Researcher: The target is an SCD domain-containing protein from Sauria, possibly just one domain of it, and the binder is an 83-residue minibinder.

Target sequence: SHFSMNRNLWNDIIPEIRAICIEEMGNWMRIYPDTFLNDSYLKYLGWMLYDKHPEVRLKCLQALQGIYSQKEVVCKMDLFSSRFKGVLQTIHCKF

Starting binder: MTEEEKRELRADADARIRHLERRFPRIIRRAPPEHRAEIQRLVDEMIELLEQIKAATTKEEAIPLAPRKLEYVVELLEFALRN

Co-folded model of the target and the binder:
Amino acid sequence: SHFSMNRNLWNDIIPEIRAICIEEMGNWMRIYPDTFLNDSYLKYLGWMLYDKHPEVRLKCLQALQGIYSQKEVVCKMDLFSSRFKGVLQTIHCKF
Amino acid sequence: MTEEEKRELRADADARIRHLERRFPRIIRRAPPEHRAEIQRLVDEMIELLEQIKAATTKEEAIPLAPRKLEYVVELLEFALRN
Repeated sequence: SHFSMNRNLWNDIIPEIRAICIEEMGNWMRIYPDTFLNDSYLKYLGWMLYDKHPEVRLKCLQALQGIYSQKEVVCKMDLFSSRFKGVLQTIHCKF
Repeated sequence: MTEEEKRELRADADARIRHLERRFPRIIRRAPPEHRAEIQRLVDEMIELLEQIKAATTKEEAIPLAPRKLEYVVELLEFALRN
């Protein structure tokens, strides 16, 4: 137990891993939208909008902001926008 | 691919590598010993693929590498969701 990570330290690290992964996924959806901007990967962003940790939700919103800022890909977001319209409209977080 | 597109892709890949190299050593040191090797392996594979993407000179070279990198990202995310 002396060499085991305590609960608080691991609880801080796990959300950080989730946040980094979402950041990376959002980046690839932005760079290669023809390949990755689809429901198979967007589902993770939709799911992580409801993550219990605020830092994960923030990174998810930042990833979505990056995707929506590219006018050439916004039409690919129609289904996502429709499915998650409620949470996207009620989010007032500042970046 | 235009020279501007290559420059942007290379700069973006560099930024992703530097971000991973900044964040993960600390995460791995603090992870339980039984998980360190798996996290390190996934991060190493992601960095290696980003280095290959950075070296690519055409979209035909770069595009096939991105699905492999994203598979490692999904694997790491699913690990974090399990724990």

What does the site look like?

Modeller: It is mostly helical. The target offers a hydrophobic stretch from Trp10 through Ile13, Ile17 and Ile20, an acidic strip of Glu16, Glu23 and Glu24, and an aromatic patch around Trp28, Tyr32 and Phe36. All structures and binding effects here are computed, not measured.

Researcher: The starting binder is our template, the design each mutation is compared with. Round 1 is N83Q, at the binder's C-terminus, where Asn83 rests against the target's Trp10. Does it damage binding?

Modeller: It doesn't; predicted binding improves greatly. Gln83 hydrogen-bonds to Trp10 and also reaches the target's Ile14, probably because the extra methylene gives its amide the necessary reach. Farther away, the binder's Lys59 picks up the target's Ile31 and Tyr32, so the gain may not be entirely local. N83Q joins the template.

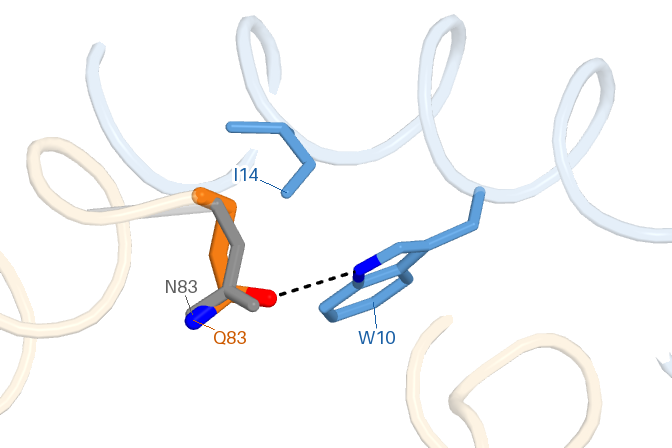
N83Q beside Trp10 and Ile14, with the old side chain gray, the new one orange and the target's residues blue. The close-ups each come from a single predicted structure, whose polar contacts are dashed; the text counts only contacts that most of the models share.

Researcher: Round 2 is F24Y. Phe24, in the binder's first helix, lies against the target's Ile20. How does the mutation alter the interaction?

Modeller: The predicted interaction is greatly diminished. Tyr24 still meets Ile20, so that contact doesn't explain the loss. The added hydroxyl may be crowded, or stripped of water without finding a partner, in these nonpolar surroundings. Phe24 stays.

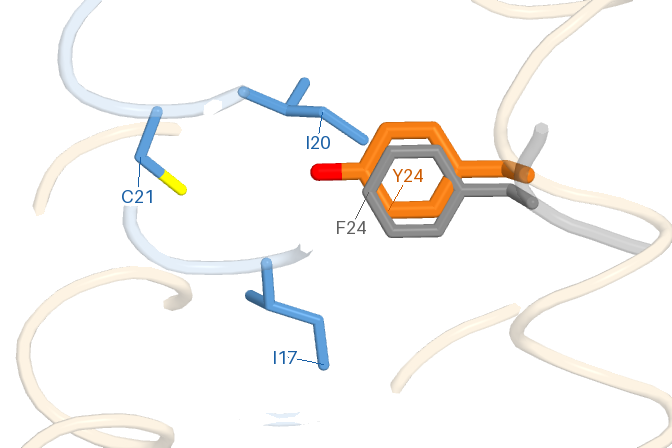
F24Y with the target's Ile17, Ile20 and Cys21.

Researcher: Round 3 is A31R. Ala31 sits in the loop after the binder's first helix and touches the target's Trp10. Does this improve binding, or is it a liability?

Modeller: It's predicted to be a serious liability. The complex has no reliable modelled arrangement, so I can't describe new contacts. Plausibly, a long, charged side chain cannot fit where a methyl group sat against the indole ring. Ala31 stays.

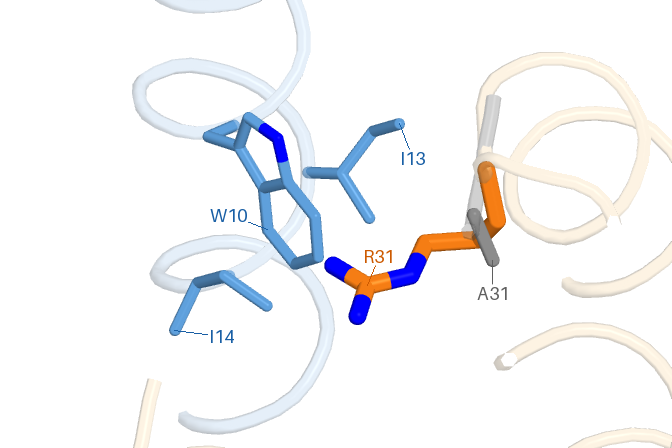
A31R with the target's Trp10, Ile13 and Ile14.

Researcher: Round 4 is R26Y. Arg26, in the binder's first helix, forms a salt bridge with the target's Glu16. Is complex formation favoured or disfavoured?

Modeller: Neither; predicted formation is about the same. Tyr26 gives up the salt bridge and leans on the target's Ile13, so nonpolar contact may offset the lost charge pair. The template is unchanged.

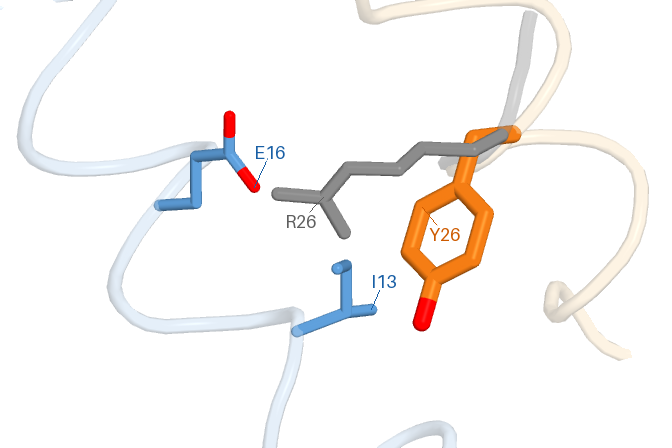
R26Y with the target's Ile13 and Glu16.

Researcher: Round 5 is P67A. Pro67, in the binder's third helix, only grazes the target's Thr35 and Phe36. Is the binder likely to become stickier?

Modeller: Yes, it's predicted to be stickier. Ala67 settles against Phe36. Proline lacks a backbone amide hydrogen and distorts helices, so alanine may let this one sit better. Elsewhere, the binder's Leu9, Asp12 and Arg16 gain contacts with the target's Trp28, Asn27 and Glu23 respectively, while its Lys59 lets go of the target's Ile31. The template now carries N83Q+P67A.

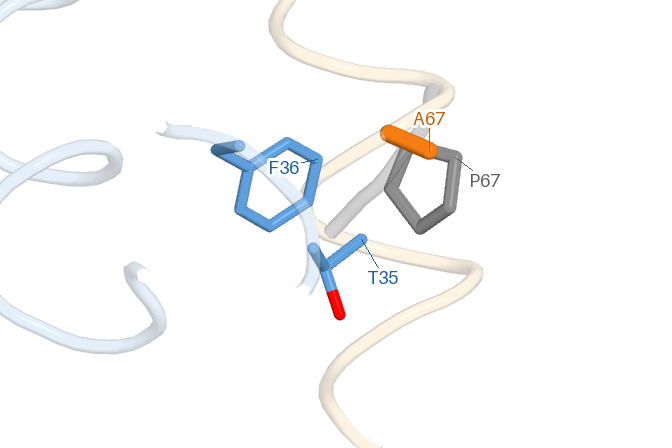
P67A with the target's Thr35 and Phe36.

Researcher: Round 6 is R30K. The binder's Arg30, at the end of its first helix, contacts the target's Ile13. Does the swap harm binding?

Modeller: It doesn't; predicted binding is stable. Lys30 touches Ile13 too, which suggests that the hydrocarbon stretch common to both side chains does the work. The template keeps arginine.

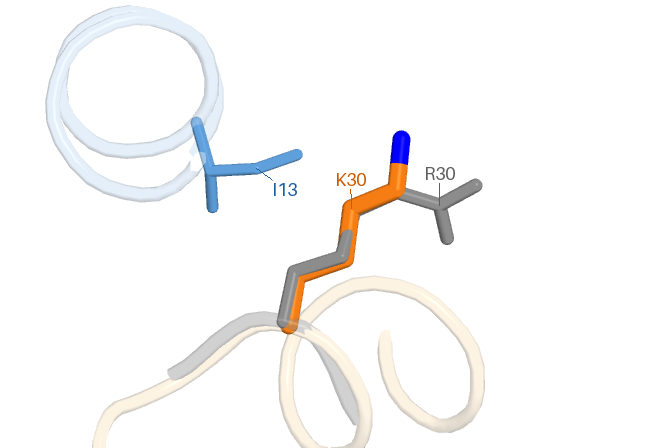
R30K with the target's Ile13.

Researcher: Round 7 is E34L. Glu34, in the binder's second helix, has no persistent contact with the target. What happens to the interaction?

Modeller: It is essentially unaltered in the prediction. Leu34 finds no lasting partner either, and a hydrophobic group presumably adds little unless it reaches a surface to cover. The mutation isn't kept.

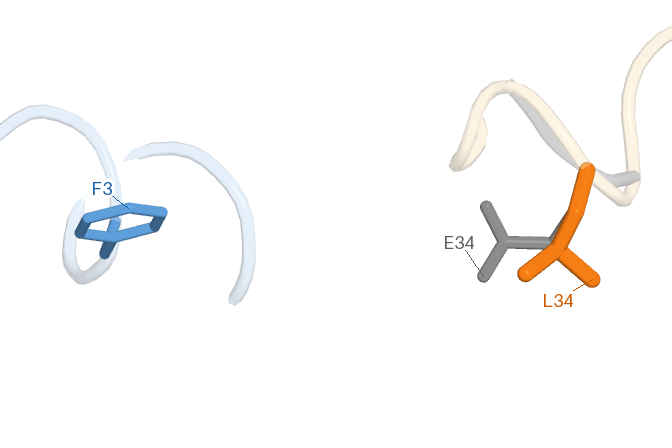
E34L with the target's Phe3.

Researcher: Round 8 is K69A. Lys69, in the binder's third helix, makes a salt bridge with the target's Glu24. Is that an improvement or a liability?

Modeller: Neither; it's predicted to be neutral. Ala69 loses the bridge and just brushes the target's Trp28, which the binder's Arg16 and Leu50 now contact. Either the bridge is worth little or those shifts compensate. Lys69 stays.

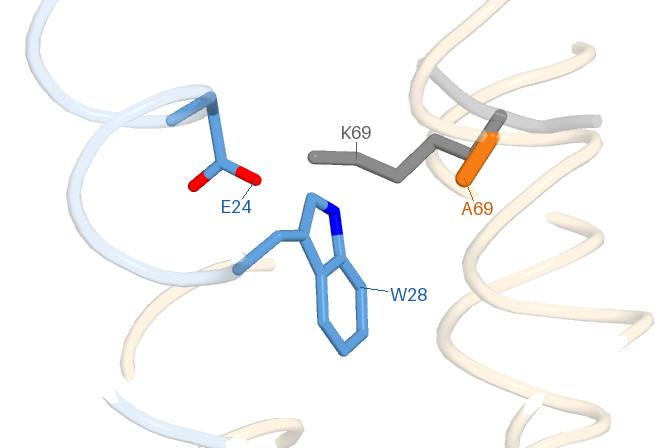
K69A with the target's Glu24 and Trp28.

Researcher: Round 9 is I63V. Ile63, in the binder's third helix, lies against the target's Tyr32 and Thr35. Does it favour or disfavour the complex?

Modeller: Neither, by the prediction. Val63 keeps both partners, so the shorter branched side chain seems sufficient here. With no gain, the template retains Ile63.

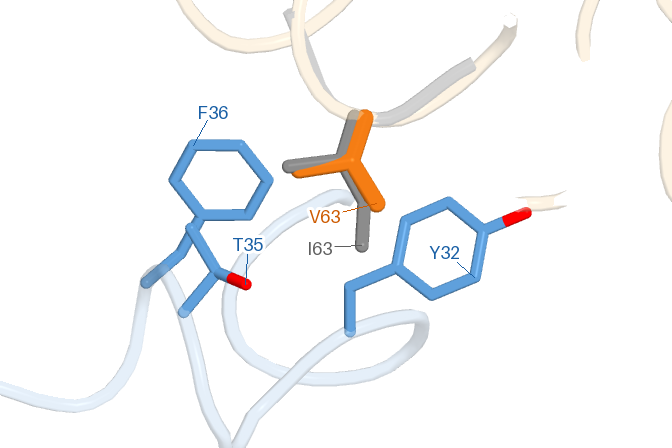
I63V with the target's Tyr32, Thr35 and Phe36.

Researcher: Round 10 is R26F, replacing the binder arginine that pairs with the target's Glu16. Is this likely to make the binder stickier?

Modeller: No, predicted binding is about unchanged. Phe26 meets the target's Ile13, as tyrosine did. That suggests the ring supplies the contact and the hydroxyl matters little at this position, unlike at the binder's position 24. Arg26 stays.

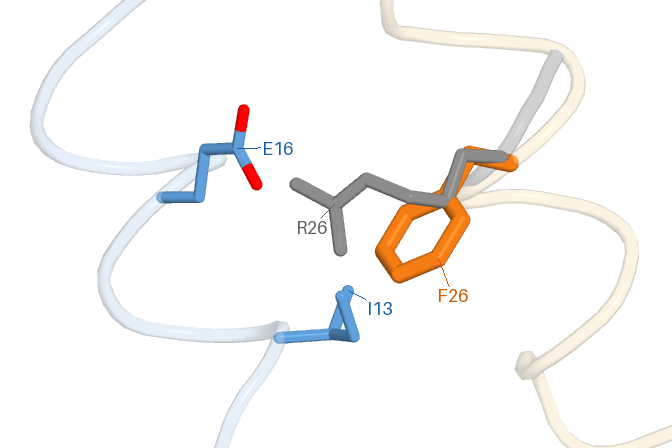
R26F with the target's Ile13 and Glu16.

Researcher: Round 11 is P32F. Pro32, in the loop between the binder's first and second helices, touches the target's Trp10. Does binding suffer?

Modeller: It doesn't; predicted binding holds steady. Phe32 also contacts Trp10, but its binder neighbours rearrange. His35 gains contact with the tryptophan, Ala31 and Ile39 lose theirs, and Gln83 trades its hydrogen bond for simple packing. The larger ring seems to redistribute contact without a net benefit. Pro32 stays.

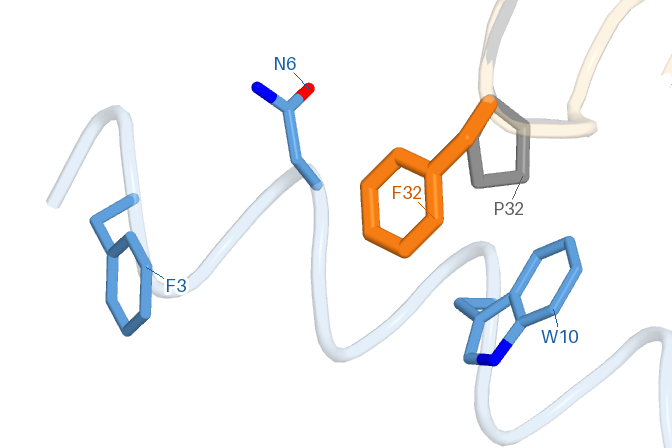
P32F with the target's Phe3, Asn6 and Trp10.

Researcher: Round 12 is L20E. Leu20, in the binder's first helix, is only in slight contact with the target's Ile20 and Glu24. How does the interaction change?

Modeller: The prediction leaves it much as it was. The binder's new Glu20 lies near the target's Glu24, where like charges should repel, so the contacts don't explain the tolerance. Nearby positive binder residues may soften the repulsion. Leu20 stays.

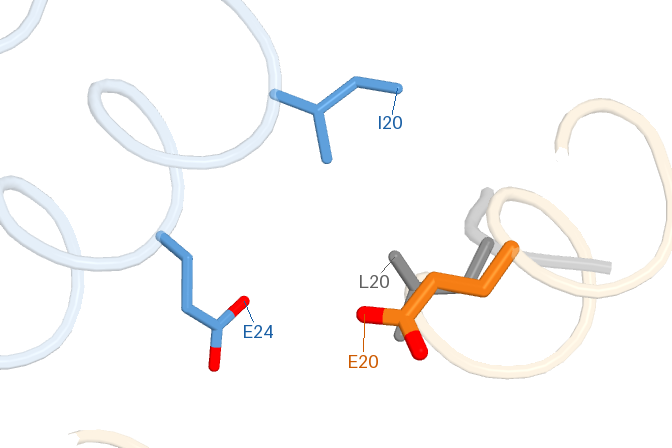
L20E with the target's Ile20 and Glu24.

Researcher: Round 13 is K69E, reversing the charge of the binder lysine paired with the target's Glu24. Does it help binding or hinder it?

Modeller: Neither; it's computed to be neutral. Glu69 sits close to Glu24 but gains a hydrogen bond to the target's Trp28. Since alanine is also tolerated, the simplest inference is that the original salt bridge is dispensable. The template is unchanged.

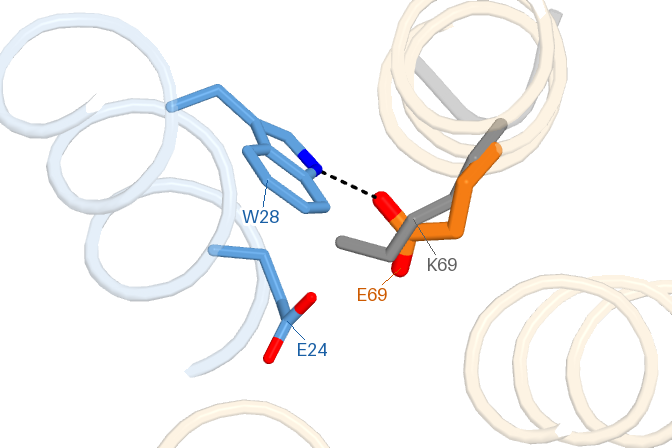
K69E with the target's Glu24 and Trp28.

Researcher: Round 14 is R30L, at the binder arginine lying against the target's Ile13. Is complex formation favoured or disfavoured?

Modeller: Neither; it's predicted to be largely unaffected. Leu30 keeps Ile13 and adds the target's Leu9. Arginine, lysine and leucine all fare alike, so this position appears to need no charge, and extra nonpolar contact earns little. Arg30 stays.

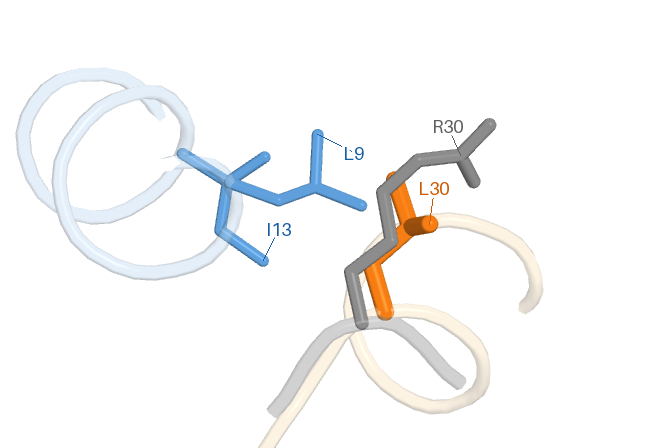
R30L with the target's Leu9 and Ile13.

Researcher: Round 15 is H19F. His19, in the binder's first helix, hydrogen-bonds to the target's Glu23. Should we expect a stickier binder?

Modeller: No, expect about the same binding. Phe19 cannot make that hydrogen bond and instead rests on the target's Ile20, apparently an even trade. His19 stays.

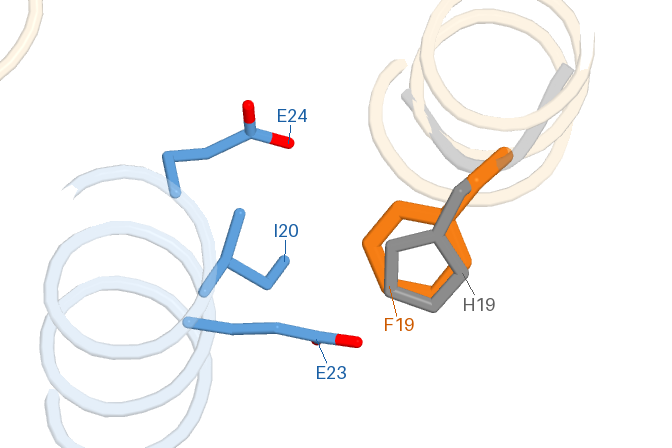
H19F with the target's Ile20, Glu23 and Glu24.

Researcher: Round 16 returns to R26Y, now with P67A in the template. The binder's Arg26 still pairs with the target's Glu16. Does the mutation damage binding here?

Modeller: It doesn't; predicted binding is stable. Tyr26 again exchanges the salt bridge for contact with the target's Ile13, and the exchange seems even in both backgrounds. It isn't carried forward.

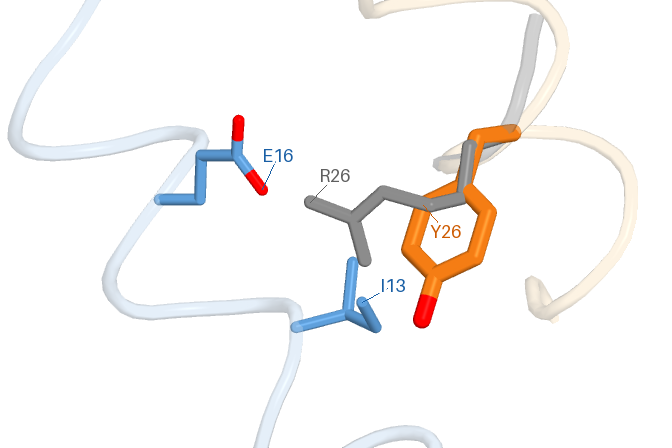
R26Y with the target's Ile13 and Glu16.

Researcher: Which design comes out best overall?

Modeller: The one carrying N83Q+P67A. It is predicted to bind far better than the starting design, with a confidently modelled interface.

Final binder: MTEEEKRELRADADARIRHLERRFPRIIRRAPPEHRAEIQRLVDEMIELLEQIKAATTKEEAIPLAARKLEYVVELLEFALRQ

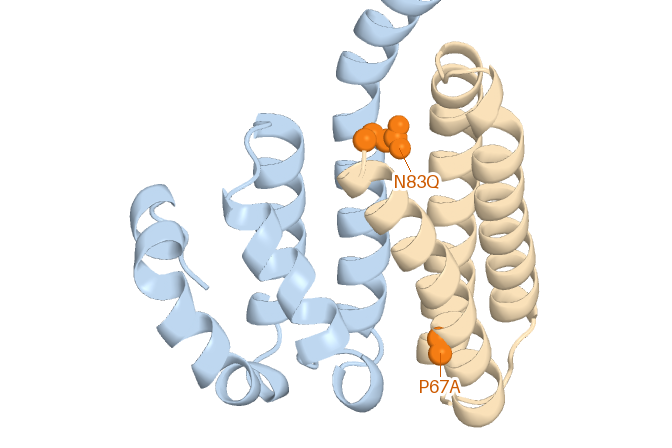
The whole final complex, with the target pale blue, the binder pale orange and the side chains that differ from the start as orange spheres.

Researcher: So what does this target want from a binder?

Modeller: The predictions favour a close fit to its hydrophobic surfaces. At the target's Trp10, they favour a small residue at binder position 31 and glutamine at 83, long enough to hydrogen-bond to the ring and reach Ile14. They favour phenylalanine at binder position 24 against the target's Ile20, and alanine over proline at 67 against its Phe36. The binder's Leu70, Val73, Leu76, Leu77 and Leu81 form a nonpolar face over the target's Ile17, Cys21, Met25, Tyr44 and Met48, though no round tests them.

The binder's Arg16 and Arg23, also untested, complement the acidic strip. The polar contacts from binder positions 19, 26 and 69 each look replaceable, and positions 20, 30, 32, 34 and 63 tolerate the changes tried without benefit. What the predictions warn against is an added hydroxyl at binder position 24, or a bulky, charged residue such as arginine at 31.